Student: The target is a PpiC domain-containing protein from Corallococcus.

Target sequence: MLFQEATRRGIPQDAEIRRQVRELEERLSIQALLAQEEKAAPAPTEAEARAFYEGHLERFAQPERLRLARAWVMVPPGSARPAWEQARQRAESLRKRLLAGEPVAKVAAAGDGPERARGGEWGLLARGEFGNPELEKAALALNRPGAVSAVVEDATGVGVLVLQERRPARVPPFEEVREAVAGQMAPGAQRRVFEQLLTRLRAASSVQLGDGTGSPAGTPDKKP

Starting minibinder, 90 residues: MDFFELYAKIDEAFFRLRERLRTATSYREVRRLVRRFFRRVRRWIRESRSGMRRREWVIYLFSGYEFYWIFRVFERFGDPELFFDFILRL

Structure prediction before any mutation:
């Protein structure tokens, strides 16, 4: 109904509407063309993938990671100090139960963090992945499976961390990561497809204009 | 849906996303998975009537490790700007 009225008023023919439609059509057409060309492009050979892997080992290195569980008391944003104080008291109680040897899954169930549905499993995290310095410091101080942190706090609440496993750093051999290597080569391949398409289009335009004075402008700028 | 229920849905969806991203082998798959995740989060926030404004939800979630972890994934593929594009659309 509203679109039919806009049409009766000639609004779809407005210069601004026509401009935006043209811009969208151009963007979608270019995206479709590049997808077409990318689909036709050959995958990297194993030799190319292995060379990329060997030249970029740091991208495939796996840092040391800590598998952590937590027992967490949530505190909604904007809560006043008494709510935070109550949450800390609850967290201290959960910590005492962990130190007394209760299983982390049982203690986490007494909290109200979402990880309680996963037996307290919080994540497999490396240095730099904690998002909070206090949590990172507490986690990295845990030195053996079963170790329990002091009560710690972040923007979401208060609780304790439990170290479940320490996974050492390693560089996986190429055979373990060959698909990931190919996947990381894909952005470069997409750029290559785009550049090859431009080269072909310039060559075609030059042939089409070979007898005339048409002078194609420079290459579209594609910055990293 | 109250605050805790909404947060639990987002956290579970992020936990599953993280596990799938550990084994994803192509950037196209990563983009698809992350785009779907943010669409679901945006829908749930809109539908929750939690009393918390959308901007506050973005700040709250962005200060957690979840969004930082997703940022690191896009950084690994050389396209960190796409992550910010997803955040701005929340």
């Amino acid at each position: 109904m509203l679109f039919q009225e806009a049409t009766r008023r000639g609004i779809p023919q407005d210069a601004e509407i026509r401009r935006q439609v043209r811009e969208l059509e151009e963007r979608l057409s270019i995206q479709a063309l590049l997808a077409q060309e990318e689909k036709a492009a050959p995958a990297p050979t194993e030799a190319e993938a292995r060379a990329f892997y060997e030249g970029h080992l740091e991208r495939f290195a796996q840092p040391e990671r800590l598998r952590l569980a937590r027992a967490w008391v949530m505190v909604p944003p904007g809560s006043a100090r008494p709510a935070w104080e109550q949450a800390r008291q609850r967290a201290e109680s959960l910590r005492k139960r962990l130190l007394a040897g209760e299983p982390v899954a049982k203690v986490a169930a007494a909290g109200d963090g979402p990880e309680r549905a996963r037996g307290g499993e919080w994540g497999l995290l490396a240095r730099g992945e904690f998002g909070n310095p206090e949590l990172e410091k507490a986690a990295l101080a845990l030195n053996r499976p079963g170790a329990v942190s002091a009560v710690v706090e972040d923007a979401t609440g208060v609780g304790v961390l439990v170290l479940q496993e320490r996974r050492p750093a390693r560089v996986p051999p190429f055979e373990e990561v060959r698909e990931a290597v190919a996947g990381q080569m894909a952005p470069g391949a997409q750029r290559r497809v785009f550049e090859q398409l431009l080269t072909r289009l310039r060559a075609a335009s030059s042939v089409q204009l070979g007898d005339g004075t048409g002078s194609p402008a420079g290459t579209p700028d594609k910055k990293p | 849906m109250d605050f805790f229920e909404l947060y639990a849905k987002i956290d579970e969806a992020f936990f599953r996303l993280r596990e799938r991203l550990r084994t994803a082998t192509s950037y196209r798959e990563v983009r698809r998975l992350v785009r779907r995740f943010f669409r679901r989060v945006r829908r749930w926030i809109r539908e929750s009537r939690s009393g918390m404004r959308r901007r506050e939800w973005v700040i709250y979630l962005f200060s957690g490790y979840e969004f930082y972890w997703i940022f690191r994934v896009f950084e690994r593929f050389g396209d960190p700007e796409l992550f910010f594009d997803f955040i701005l659309r929340l």

Where does the binder sit?

Tutor: Across a surface that includes the target's nonpolar M74, P76, P77 and P114, its charged R118, the strand around W122 and L124, and the loop from G128 to G131. Every structure here, and every gain, loss or tie, is a computational estimate rather than a measurement.

Student: How does the first round's binder edit, F15Q/Y68A, alter the interaction?

Tutor: The predicted interaction is about unchanged, so the start remains the running best. Q15 still rests against target R118 but gives up E121, while A68 only grazes target E129, where the tyrosine packs. Binder E12 also loses its salt bridge to R118. The contacts don't explain why these losses cost so little.

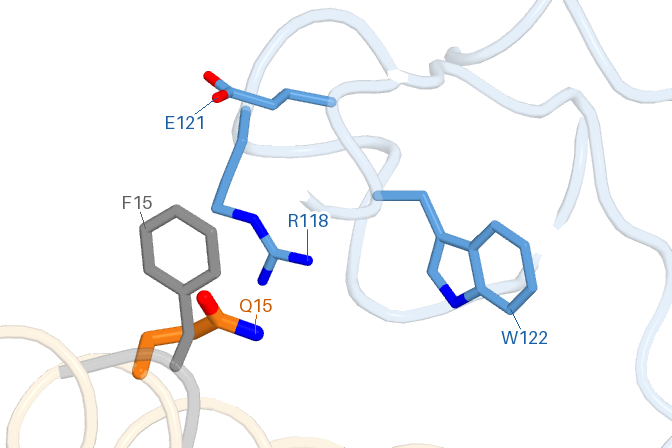
F15Q beside target R118, E121 and W122, with the old side chain gray, the new one orange and target residues blue. Dashes in these pictures mark polar contacts in a single prediction; the text goes by what most predictions agree on, which may be fewer bonds.

Student: Does A8N/D11E/R72E outperform the running best?

Tutor: No, it is predicted to underperform badly and is dropped. Beforehand, binder D11 lies against target P114 and forms a salt bridge with R118, while A8 and R72 hardly reach the target. The variant has no reliable modelled placement. Disturbing the salt bridge is a plausible cause, but three edits change together.

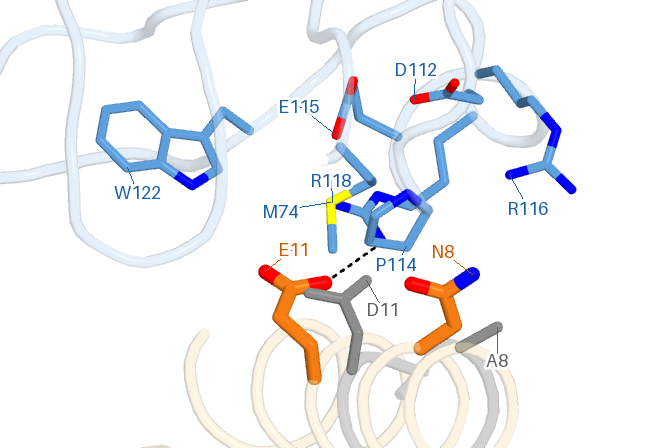
D11E and A8N near target P114, R116 and R118.

Student: Does R72K/F77Y make this a better binder?

Tutor: Yes, in the prediction, and it becomes the running best. In the binder's fourth helix, Y77 settles against target Q184, which F77 only brushes, while position 72 stays marginal. Binder Y27 also gains contact with target P187. Tyrosine's hydroxyl may suit the polar glutamine, though neither edit is tested alone.

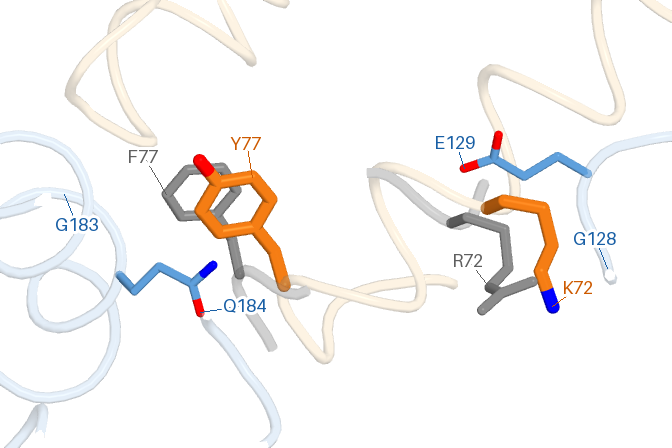
F77Y and R72K with target G128, E129, G183 and Q184.

Student: If the binder carried A8S/S63A/Y65G, would binding get stronger?

Tutor: Yes, it is expected to strengthen, and all three edits carry forward. Positions 8 and 63 remain at the fringe. G65, in a binder loop, gives up the tyrosine's contact with target W122. Glycine might let the loop relax, but the contacts don't account for the gain.

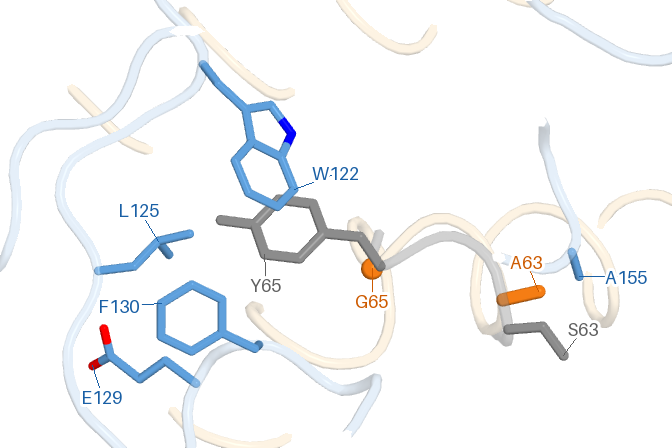
Y65G and S63A near target W122, L125, F130 and A155.

Student: Does F15M/Y68L improve or worsen binding?

Tutor: It greatly worsens predicted binding and is discarded. M15 keeps target R118 and trades E121 for W122. In the running best, binder Y68 hydrogen-bonds to the target's G128 backbone and lies against E129 and G131. Leucine has no hydroxyl and only skims that loop. The salt bridge from binder E12 to R118 goes too, and either edit could be responsible.

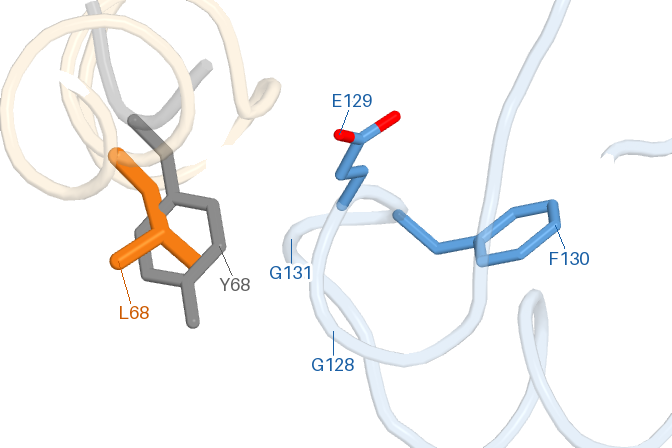
Y68L beside the target loop from G128 to G131.

Student: What is the effect of Y68R/R89E on affinity?

Tutor: There is no discernible effect on computed affinity, so the running best stands. R68 loses the hydrogen bond and just grazes target G131, position 89 stays off the interface, and binder F15 picks up target W122. So losing Y68 is not always costly.

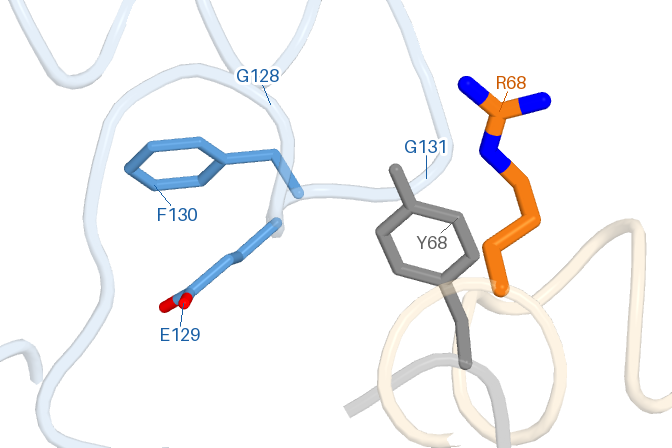
Y68R with target G128, E129, F130 and G131.

Student: How does R22F/G78D alter the interaction?

Tutor: The modelled interaction is enhanced, making this the running best. In the binder's first helix, F22 keeps contact with target L124 and adds R65. A neutral ring probably suits a leucine and a positive arginine better than another arginine does. Binder T25 also gains a hydrogen bond to target E179. Position 78 makes no lasting contact either way, though it could contribute indirectly.

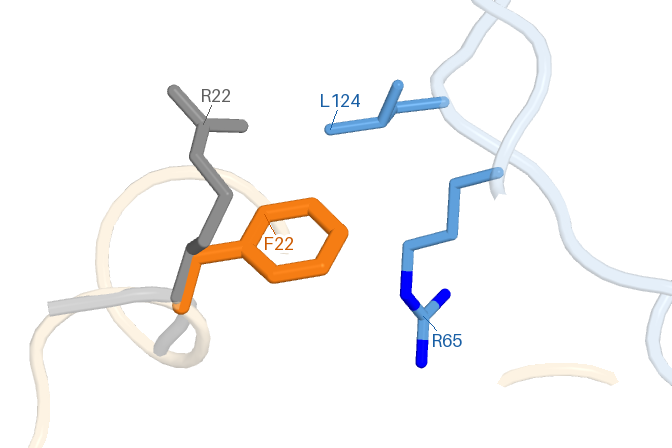
R22F beside target R65 and L124.

Student: Is it correct to say that R49D/M52T/F62E outperforms the running best?

Tutor: No, it is predicted to fall far short and is set aside. Binder M52 reaches from a loop to target P77, a nonpolar contact that the shorter threonine loses. Position 49 stays clear of the target, E62 comes only faintly into contact with target G131, and binder Y68 loses target F130. Swapping phenylalanine for a charge might also unsettle the binder's third helix.

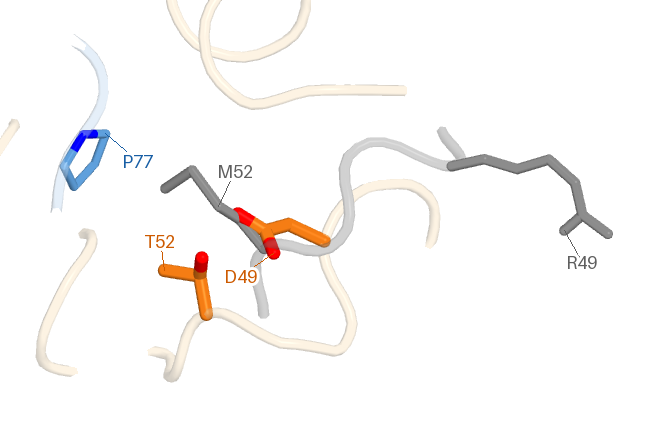
M52T and R49D with target P77.

Student: Does F4Y/Y68A make a better binder?

Tutor: No, a worse one by prediction, so it isn't kept. Y4 covers target M74 and P76 just as F4 does. A68 loses the hydrogen bond and packing along the target's G128 loop, and binder R76 loses its salt bridge to E129. Y68 has more contacts now than in round one, which may explain the different outcome.

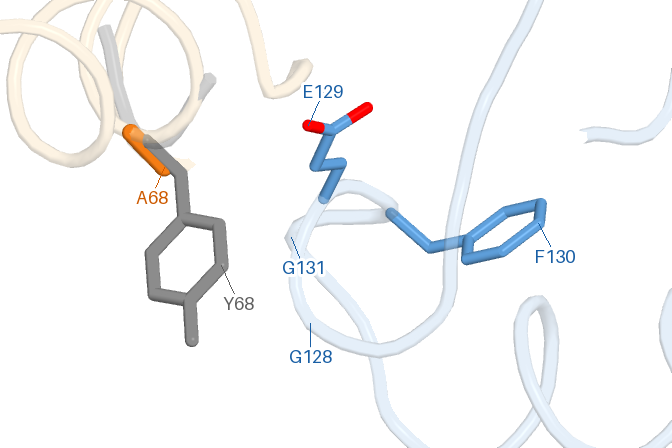
Y68A beside target G128, E129, F130 and G131.

Student: With D11E/F15V, would binding get stronger?

Tutor: No, it is expected to weaken sharply, and the running best stays. E11 still meets target P114 but loses the R118 salt bridge despite keeping its charge, suggesting that side-chain length matters. V15 scarcely reaches R118, whereas phenylalanine spans target R118 and E121. Both edits loosen contact with the same arginine.

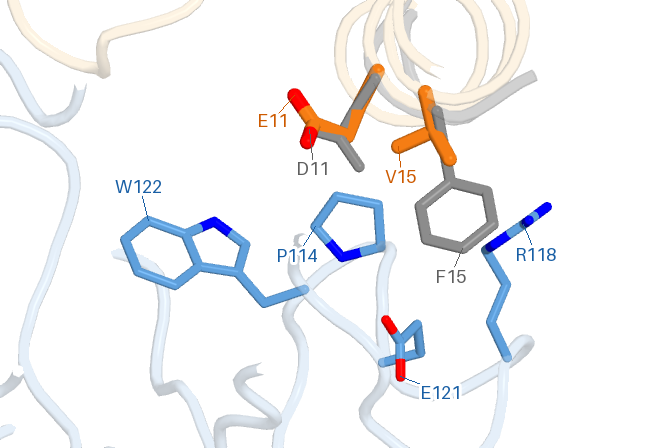
D11E and F15V near target P114, R118 and E121.

Student: Can you tell me whether F22R/Y68G improves or worsens binding?

Tutor: It worsens modelled binding by a large margin and is dropped. R22 hydrogen-bonds to the target's L124 backbone but puts a positive charge near R65. G68 has no side chain to lay against the target loop. The polar links from binder T25 to target E179 and binder R76 to target E129 also disappear.

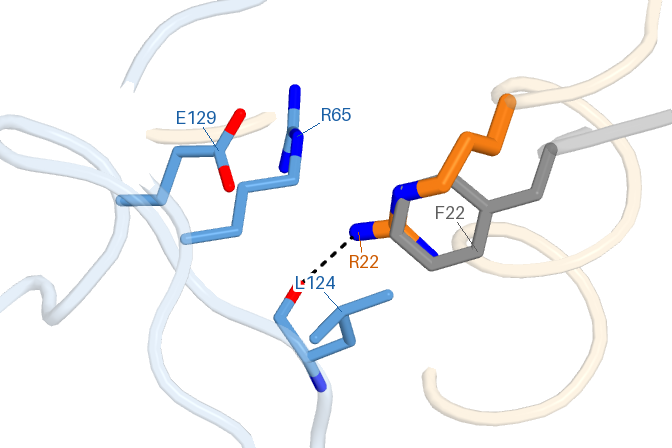
F22R with target R65, L124 and E129.

Student: Evaluate the effect of D11R/M52N on affinity.

Tutor: Predicted affinity decreases steeply, so neither edit is kept. No dependable bound arrangement emerges, leaving the new contacts unknown. By inference, R11 would repel target R118 where aspartate attracts it, and polar N52 would be a poor substitute for methionine against target P77.

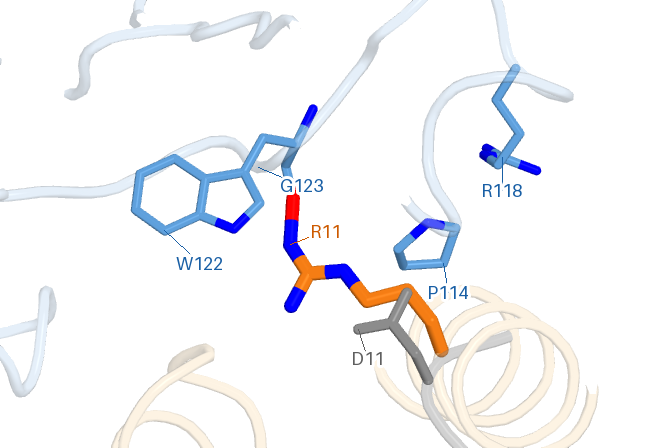
D11R near target P114, R118 and W122.

Student: How does F4Y/D85R alter the interaction?

Tutor: It leaves the computed interaction essentially unaltered, and the running best holds. Either ring at position 4 covers target M74 and P76, and position 85 stays out of contact, though binder Y77 slips off target Q184. This points to Y68A as the likelier cause of round nine's decline.

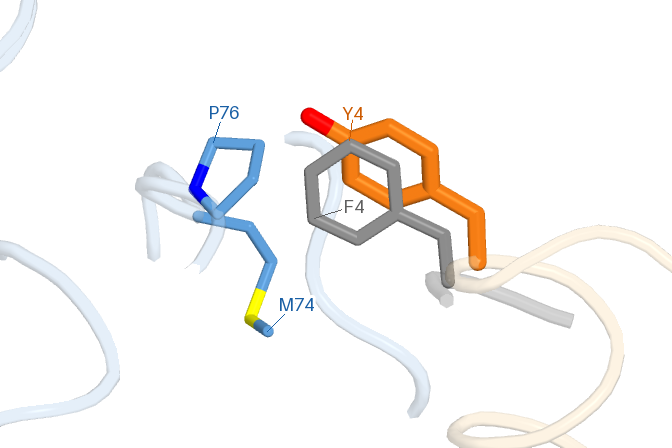
F4Y beside target M74 and P76.

Student: Does F22R/M52L outperform the running best?

Tutor: No, it underperforms in the prediction and is discarded. R22 gains a salt bridge to target E129 and a hydrogen bond to the L124 backbone, but again sits near positive R65. Branched L52 only brushes target P77. Repulsion, lost packing or both may outweigh the new bonds.

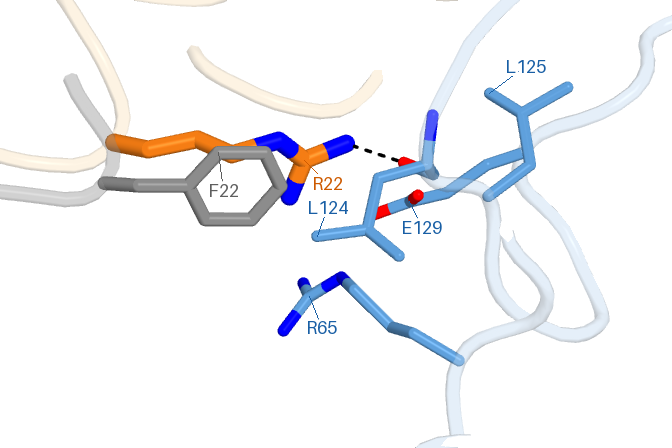
F22R among target R65, L124, L125 and E129.

Student: Does E12D/T25N make this a better binder?

Tutor: No, it is predicted to be much the same, so it isn't adopted. The shorter D12 keeps the salt bridge to target R118. N25 stays against target E179 without threonine's hydrogen bond, and binder R76 loses its bridge to E129, so those two links appear dispensable here.

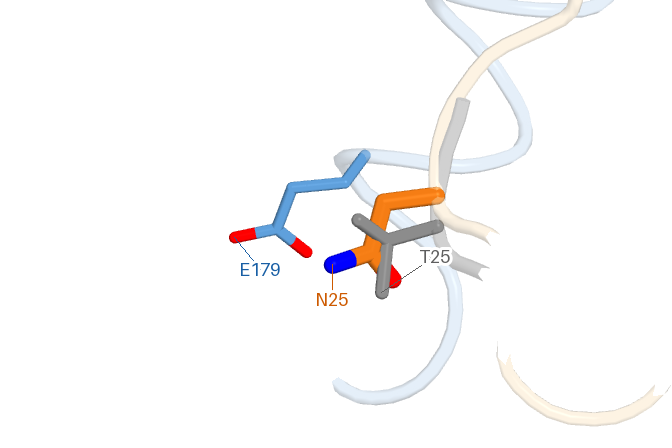
T25N beside target E179.

Student: Which design is best overall?

Tutor: The one from round seven, carrying A8S/R22F/S63A/Y65G/R72K/F77Y/G78D. It is predicted to bind far better than the start, with a confidently modelled interface.

Its sequence: MDFFELYSKIDEAFFRLRERLFTATSYREVRRLVRRFFRRVRRWIRESRSGMRRREWVIYLFAGGEFYWIFKVFERYDDPELFFDFILRL

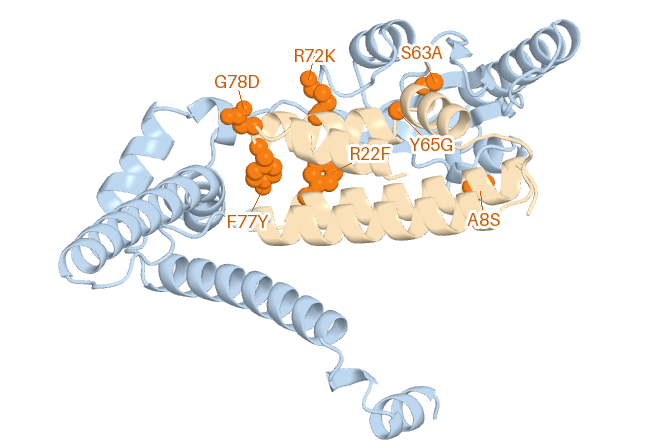
The final complex, with the target pale blue, the binder pale orange and side chains that differ from the start as orange spheres.

Student: What does this target want from a binder?

Tutor: The predictions favor a first helix with aromatic rings at 3, 4 and 7 over the target's M74 and nearby prolines. Around target R118, they favor aspartate at 11, either acid at 12 and phenylalanine at 15, although glutamine there is tolerated in one combination. They also favor phenylalanine at 22 against target R65 and L124, methionine at 52 on P77, tyrosine at 68 along the G128 loop, and possibly tyrosine at 77 by Q184. Position 65 needs no large side chain.

Designs fare worse when they lengthen D11 or reverse its charge, return arginine to 22, or replace M52, and they often do when they remove Y68. Since the edits always come in groups, each of these preferences remains an inference.